Nanobody design against a Pedobacter TetR/AcrR family repressor

The target is the TetR/AcrR family transcriptional repressor of the nem operon from Pedobacter.

Target sequence: MARNKEFDPTEKLEKARDLFWEKGYHATSMQDLVSQMKVNRGSMYDTYGDKHQLFIESLQNYARETYSEYKKAAIGEKSPFKSIELIIKKAIERSFEEEKVCMIVKSSFEMAPLDNDVKEILKQLSNALISIFEDLIGKAQQAGEMSIDKNARQSAQFIVGSFAGLWQMQALYNDRTMVEQMAKSTLDSLK

Starting nanobody, numbered sequentially along the chain: QVQLQESGGGSVQAGGSLRLSCVASGSISKIEGMDWYRQAPGKQRELVAGISRRHRRLYGDFVKGRFTISRDNAKNTVYLQMDSLKPEDTAVYYCAAETYVTMFTEDTYWGHGTQVTVSS

Predicted starting complex, target first:
Amino acid sequence: MARNKEFDPTEKLEKARDLFWEKGYHATSMQDLVSQMKVNRGSMYDTYGDKHQLFIESLQNYARETYSEYKKAAIGEKSPFKSIELIIKKAIERSFEEEKVCMIVKSSFEMAPLDNDVKEILKQLSNALISIFEDLIGKAQQAGEMSIDKNARQSAQFIVGSFAGLWQMQALYNDRTMVEQMAKSTLDSLK
Amino acid sequence: QVQLQESGGGSVQAGGSLRLSCVASGSISKIEGMDWYRQAPGKQRELVAGISRRHRRLYGDFVKGRFTISRDNAKNTVYLQMDSLKPEDTAVYYCAAETYVTMFTEDTYWGHGTQVTVSS
Repeated sequence: MARNKEFDPTEKLEKARDLFWEKGYHATSMQDLVSQMKVNRGSMYDTYGDKHQLFIESLQNYARETYSEYKKAAIGEKSPFKSIELIIKKAIERSFEEEKVCMIVKSSFEMAPLDNDVKEILKQLSNALISIFEDLIGKAQQAGEMSIDKNARQSAQFIVGSFAGLWQMQALYNDRTMVEQMAKSTLDSLK
Repeated sequence: QVQLQESGGGSVQAGGSLRLSCVASGSISKIEGMDWYRQAPGKQRELVAGISRRHRRLYGDFVKGRFTISRDNAKNTVYLQMDSLKPEDTAVYYCAAETYVTMFTEDTYWGHGTQVTVSS
């Protein structure tokens, strides 16, 4: 049984993810993936399966990283409302520093209507992010920072749903100030 | 399942520098992020810096550009370069690693900590 000692499956998966993130699922060929990952086609199939399975694993990898970053973004902040602001601020920073729009939003429009496996992964991440904001909104309401007249879950769903608009405007205008002001307006409406 | 070993702590004068290192071993393939936290006596543990596998960095507000986190994925090692140290930076510094269990369930593993003491 021969193994490539220099082949780190996690490292190669991240290279595939970045290519899918940049080009999208349908525009990325297996030849593109072989070139980017620097892994022969046989080894790629043996390790990851076909293009679809590789995309699924790439999307899961992206989702885990995204969730971890949201969970950590406000550690140490005592105000639940400021925690919400900080998470969104760091999500915007990440999006502009990466020079790529959110893979969740891109995949939602490209893949989810016709691919139930992709749709389920995207729903799981969306629900996980909604839960983060729902918990913080509930705490902000208890602390008097946000109105108790608004449903915490519905407000969290609104925040997460609004990200599609942020990333769309980033894709069209590449204007961080515009995107930051849109996010501020969204949060102000939920107070 | 993940073991973390910190090194590089010690005593320095105010204005000095230290470089902390943390080596991860064990089930390292599932590590998503590595971080440095600190805890001074009588205070809560607070995030100093975190770094993802893709080298995305975050810093606690108190860092103000004085500390730099970096990561060598091949060596499974994270570093914290601490410059312009102040007496209020005196604390036990802990390495942490986040591993996934499911897509959205993580375990956090902690090192034993290394003492940093900054004297006036």

All structures and binding changes described here are computed predictions, not measurements.

In CDR3, p.Phe104Trp is predicted to weaken binding greatly. The binder's Phe104 rests against target helix residues Ala63, Tyr67, Gln124, Leu125 and Ala128, and with tryptophan no reliable complex emerges. The larger ring may fit this mostly nonpolar patch poorly.

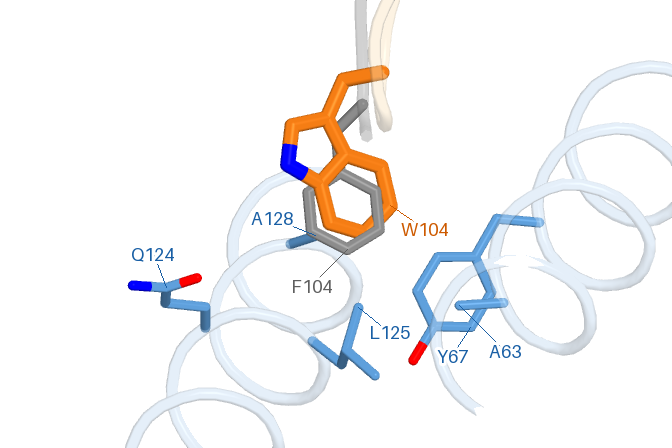
The p.Phe104Trp site with target Ala63, Tyr67, Gln124, Leu125 and Ala128 (old side chain gray, new orange, target residues blue). These views use one predicted model apiece and draw its polar contacts as dashes; the discussion ignores those that don't recur across predictions.

Together, p.Gly33Asp in CDR1 and p.Arg54Tyr and p.Leu58Glu in CDR2 are highly unfavorable for predicted binding. Binder Arg54 forms salt bridges with target Asp18 and Glu98, while Gly33 and Leu58 only graze the target. The variant cannot be placed with confidence, and no single substitution can be blamed.

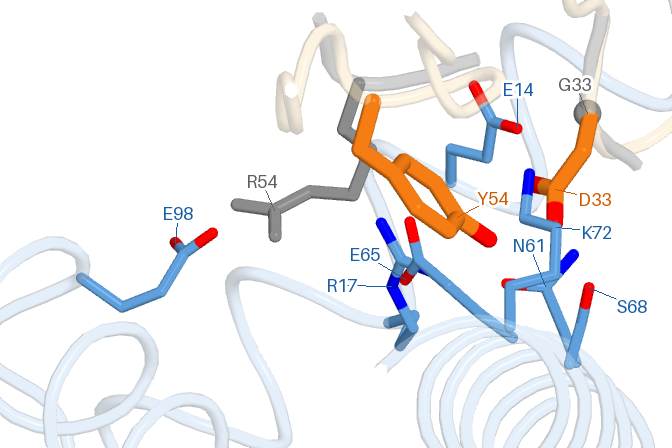
The p.Arg54Tyr and p.Gly33Asp sites, overlaid on the earlier pose, with target Glu14, Arg17, Asn61, Glu65, Ser68, Lys72 and Glu98.

With p.Tyr100Ser in CDR3, the binder is expected to grip the target far worse. Tyr100 lies against target Arg64, and the serine variant has no dependable pose. A ring offers an arginine a broad surface that serine probably cannot replace.

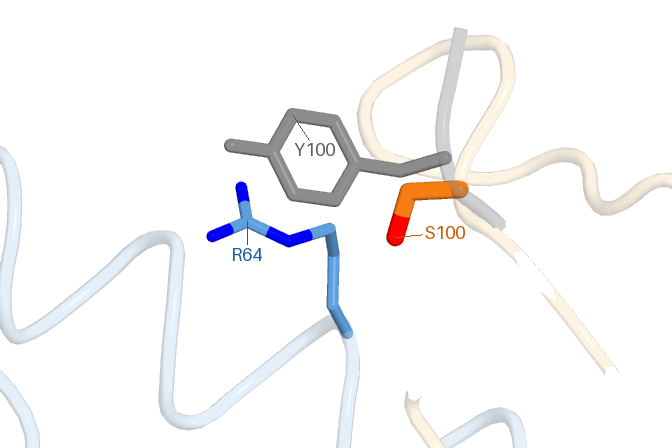
The p.Tyr100Ser site with target Arg64.

Predicted binding under p.Glu32Arg, p.Gly33Phe and p.Phe104Lys is severely impaired, and the pose becomes uncertain. The two original CDR1 residues only brush target Glu65 and Lys72. Putting a charge into the nonpolar site of Phe104 is a plausible cause, although this variant does not isolate it.

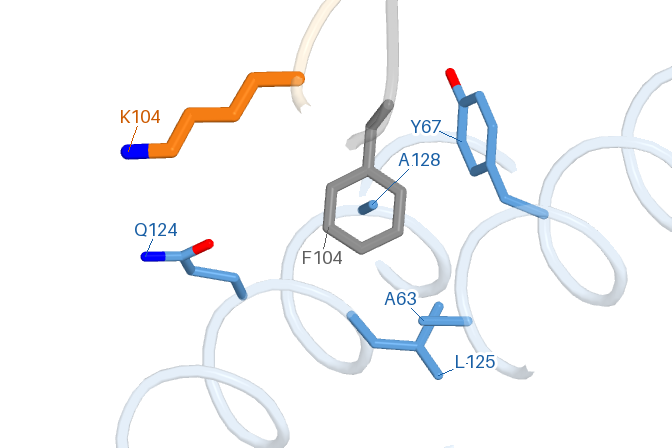
The p.Phe104Lys site, overlaid on the earlier pose, with target Ala63, Tyr67, Gln124, Leu125 and Ala128.

For p.Asp35Tyr in CDR1, predicted binding deteriorates relative to the best design so far, still the starting nanobody. Asp35 forms a salt bridge with target Lys72, which a neutral, bulky tyrosine cannot supply. That loss may be why no trustworthy pose is found.

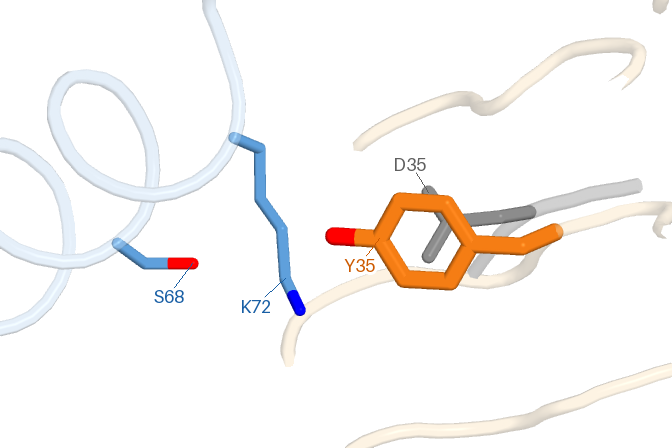
The p.Asp35Tyr site with target Ser68 and Lys72.

In CDR2, p.Arg56Asp sharply weakens modelled binding. Arg56 forms salt bridges with target Glu69 and Glu97 and lies against Arg94 and Glu98. The variant has no reliable placement, perhaps because a short acidic side chain cannot bridge these glutamates and would repel them.

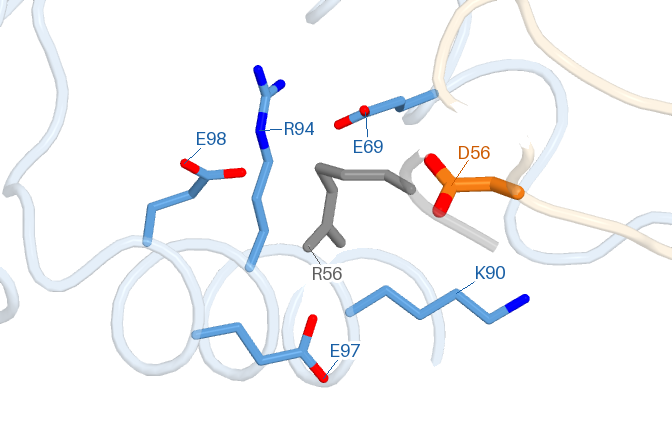
The p.Arg56Asp site with target Glu69, Lys90, Arg94, Glu97 and Glu98.

At the same position, p.Arg56Lys is strongly unfavorable for predicted binding, again leaving the pose unresolved. Positive charge alone thus seems insufficient. Arginine's broad guanidinium group can engage several carboxylates in a way that neither lysine nor aspartate reproduces.

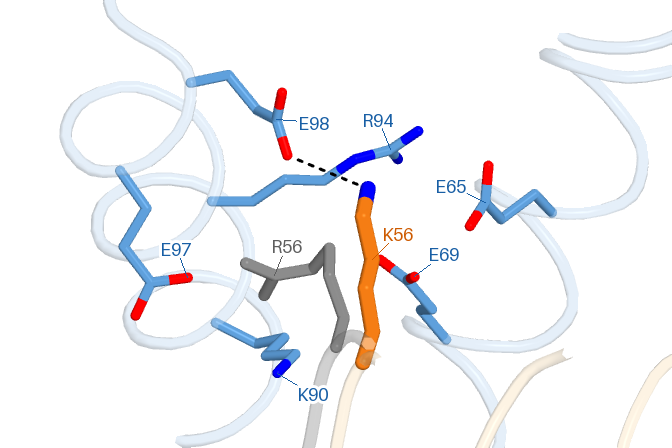
The p.Arg56Lys site with target Glu65, Glu69, Lys90, Arg94, Glu97 and Glu98.

With p.Ser29Asp in CDR1, the binder is expected to grip the target about the same. Ser29 only skims target Thr10 and aspartate makes no lasting contact, so little seems to depend on this position. The starting nanobody remains the best design so far.

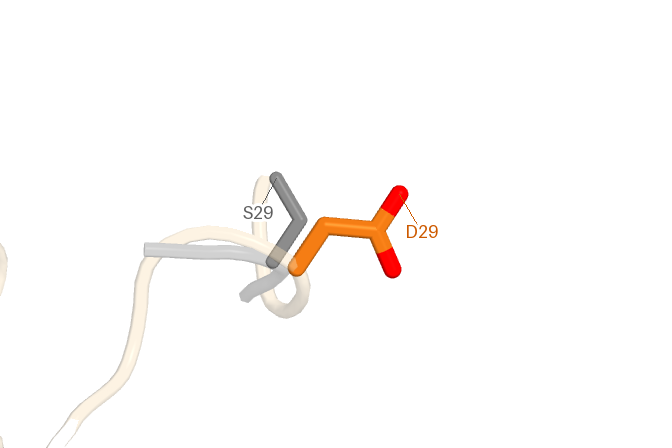
The p.Ser29Asp site, with no target residue near enough to draw.

Modelled binding under p.Arg54Ser, p.Leu58Ile and p.Tyr100Phe is improved. Binder Arg54 has acidic partners but also sits near the like charges of target Arg17 and Lys100. Ser54 gives up both kinds of interaction, instead resting on target Glu14 and making a backbone hydrogen bond with it. Ile58 grazes target Glu69, and Phe100 keeps a ring against target Arg64.

The pose also shifts: binder Tyr59 gains a backbone hydrogen bond with target Lys90, binder Arg53 loses target Glu14, and binder Arg56 comes near target Arg17. Less charge crowding at position 54 may help, but the credit cannot be divided. All three substitutions are carried forward.

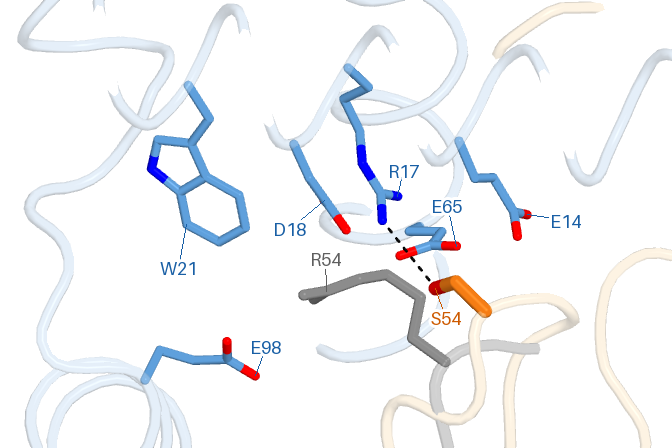
The p.Arg54Ser site with target Glu14, Arg17, Asp18, Trp21, Glu65 and Glu98.

For p.Ser29Lys, p.Arg53Lys and p.Phe104Tyr together, predicted binding deteriorates steeply from this new design. Lys29 makes no stable contact. In CDR2, Lys53 still touches target Thr10 but lacks the arginine's salt bridge to target Asp8. Tyr104 gains hydrogen bonds with target Lys71 and Gln124 but no longer packs against Ala63, Tyr67 or Leu125, and the binder's Tyr59 and Asp61 lose their bonds to target Lys90. The changes at 53 and 104 could each contribute.

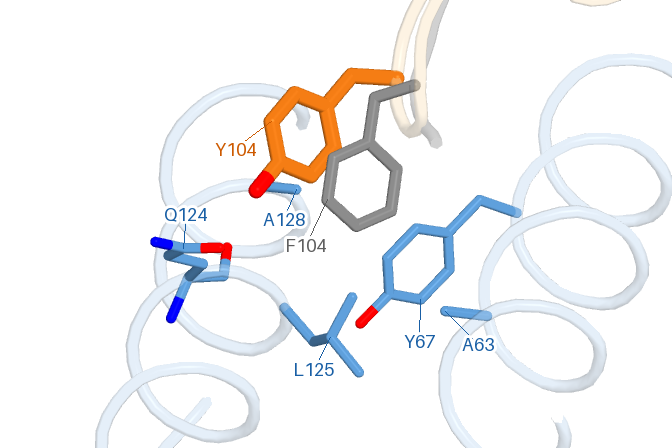
The p.Phe104Tyr site with target Ala63, Tyr67, Gln124, Leu125 and Ala128.

In CDR3, p.Thr108Asn strengthens predicted binding and joins the best design so far. Neither threonine nor asparagine holds a contact with the target, so direct interactions do not explain the gain. Elsewhere, binder Glu98 gains a hydrogen bond to target Ser68, binder Glu106 packs against that serine, and binder Ser52 switches from target Glu65 to Glu14. An indirect effect on loop shape is possible.

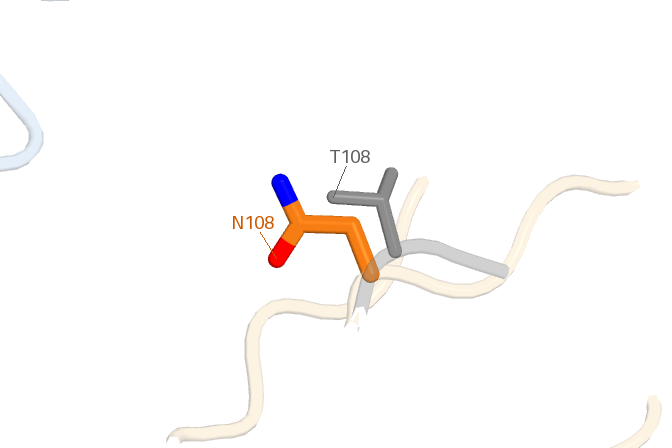
The p.Thr108Asn site, with no target residue near enough to draw.

Nearby in CDR3, p.Glu106Asp is very unfavorable for computed binding. Glu106 packs against target Ser68 and hydrogen-bonds to it, whereas aspartate makes no consistent contact. The bond between binder Tyr59 and target Lys90 also disappears. With charge conserved, the shorter reach is the likely problem.

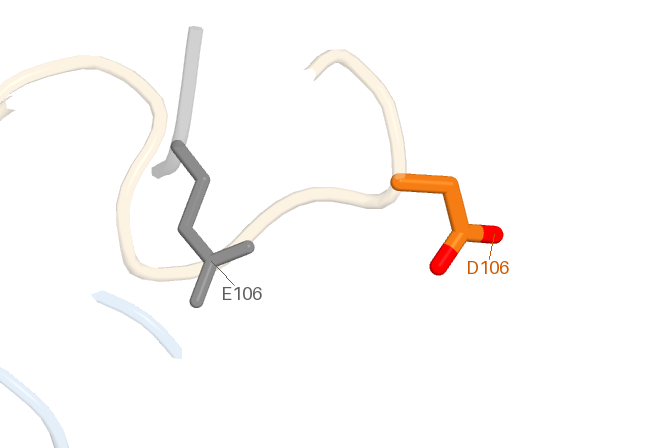
The p.Glu106Asp site, with the old binder overlaid on the new pose and no target residue near enough to draw.

With p.Phe104Gln, the binder is predicted to grip the target much worse, and no credible pose remains. A flexible, polar amide presumably cannot match the phenyl ring's fit among target Ala63, Tyr67 and Leu125.

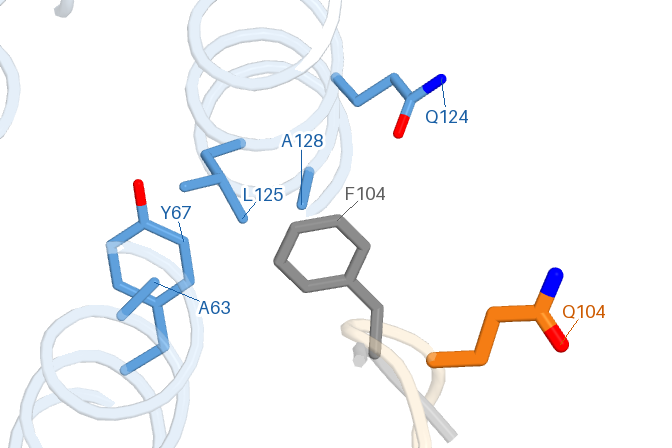
The p.Phe104Gln site with target Ala63, Tyr67, Gln124, Leu125 and Ala128.

Predicted binding under p.Phe104Trp, now made in the best design so far, is greatly impaired. This time the complex is resolved: tryptophan keeps the phenylalanine's partners and adds a backbone hydrogen bond with target Tyr67. However, binder Met103 loses target Ala63 and Arg64, and binder Arg45 loses its backbone bond with target Gly76. The extra bulk may displace its neighbor, a cost that new contacts elsewhere do not offset.

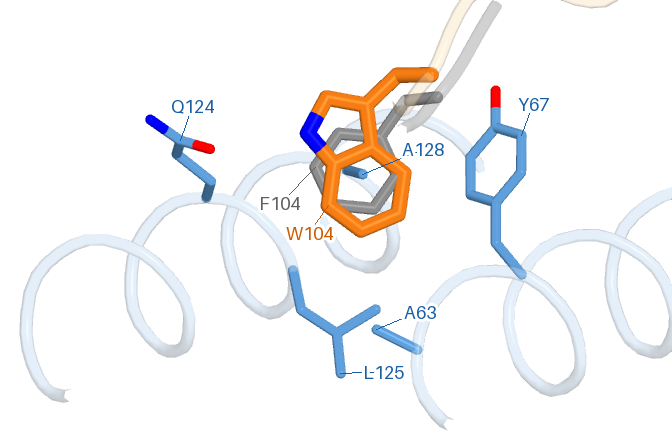
The p.Phe104Trp site with target Ala63, Tyr67, Gln124, Leu125 and Ala128.

For p.Glu98Gln in the binder's CDR3, modelled binding deteriorates. The glutamate forms a salt bridge with target Lys72 and a hydrogen bond with target Ser68, while glutamine keeps only a hydrogen bond to Lys72. Binder Glu106 also lets go of Ser68. Since the two side chains are similar in size, the negative charge appears to matter.

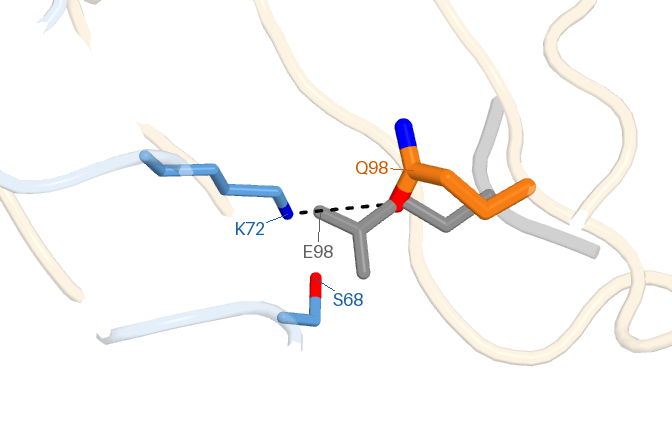
The p.Glu98Gln site with target Ser68 and Lys72.

In CDR3, p.Met103Leu strengthens predicted binding and is kept. Leucine retains the methionine's packing against target Gln60, Arg64 and Gln124 but drops Ala63 and Ile121. Binder Leu47 gains a backbone hydrogen bond with target Ile75, binder Asp35 packs against target Lys72, and binder Ser52 returns to target Glu65, while some bonds to target Glu14 and Gly76 are lost. The shorter, less flexible side chain may let the whole binder settle better.

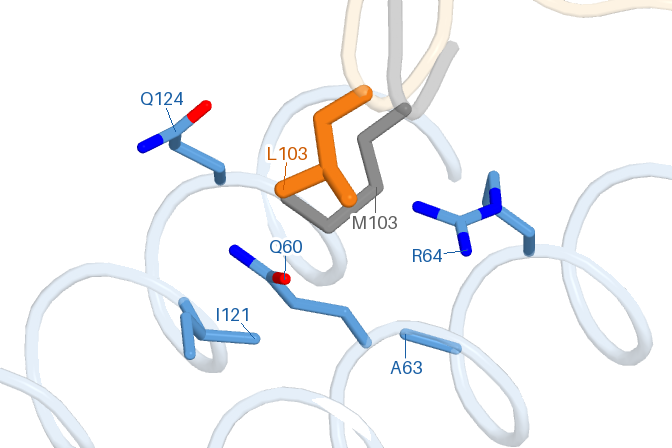
The p.Met103Leu site with target Gln60, Ala63, Arg64, Ile121 and Gln124.

The best design overall carries p.Arg54Ser, p.Leu58Ile, p.Tyr100Phe, p.Met103Leu and p.Thr108Asn. It has a confidently modelled interface and is predicted to bind far better than the starting nanobody.

Final sequence: QVQLQESGGGSVQAGGSLRLSCVASGSISKIEGMDWYRQAPGKQRELVAGISRSHRRIYGDFVKGRFTISRDNAKNTVYLQMDSLKPEDTAVYYCAAETFVTLFTEDNYWGHGTQVTVSS

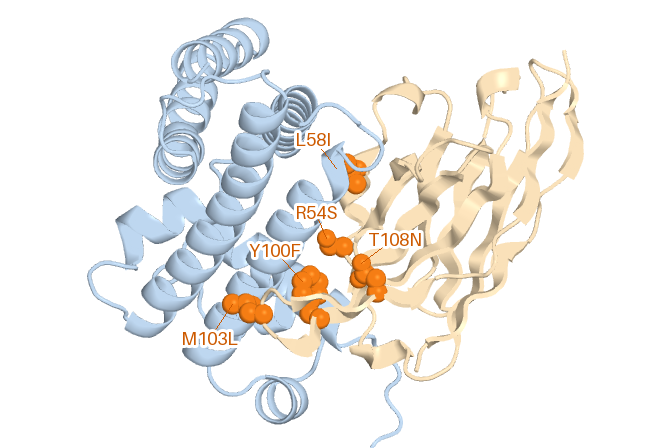
The final complex, with the target pale blue, the binder pale orange and the side chains that differ from the start as orange spheres.

Against this target, the predictions favor a closely fitted hydrophobic CDR3: Phe104 on the patch around target Ala63, Tyr67 and Leu125, leucine at 103, and an aromatic ring at 100 against target Arg64. They also favor acidic binder residues at 35 and 98 for target Lys72, the full length of glutamate at 106, and arginine at 56, which finally pairs with target Glu65 and Glu98. Asn108 helps without a direct contact. Ser54, Ile58 and the retention of Arg53 are supported only by combined substitutions.

The predictions argue against larger, polar or charged replacements at 104, serine at 100, and neutralizing the partners of target Lys72. Conserving charge is no safeguard, since both lysine at 56 and aspartate at 106 are expected to cost much of the binding.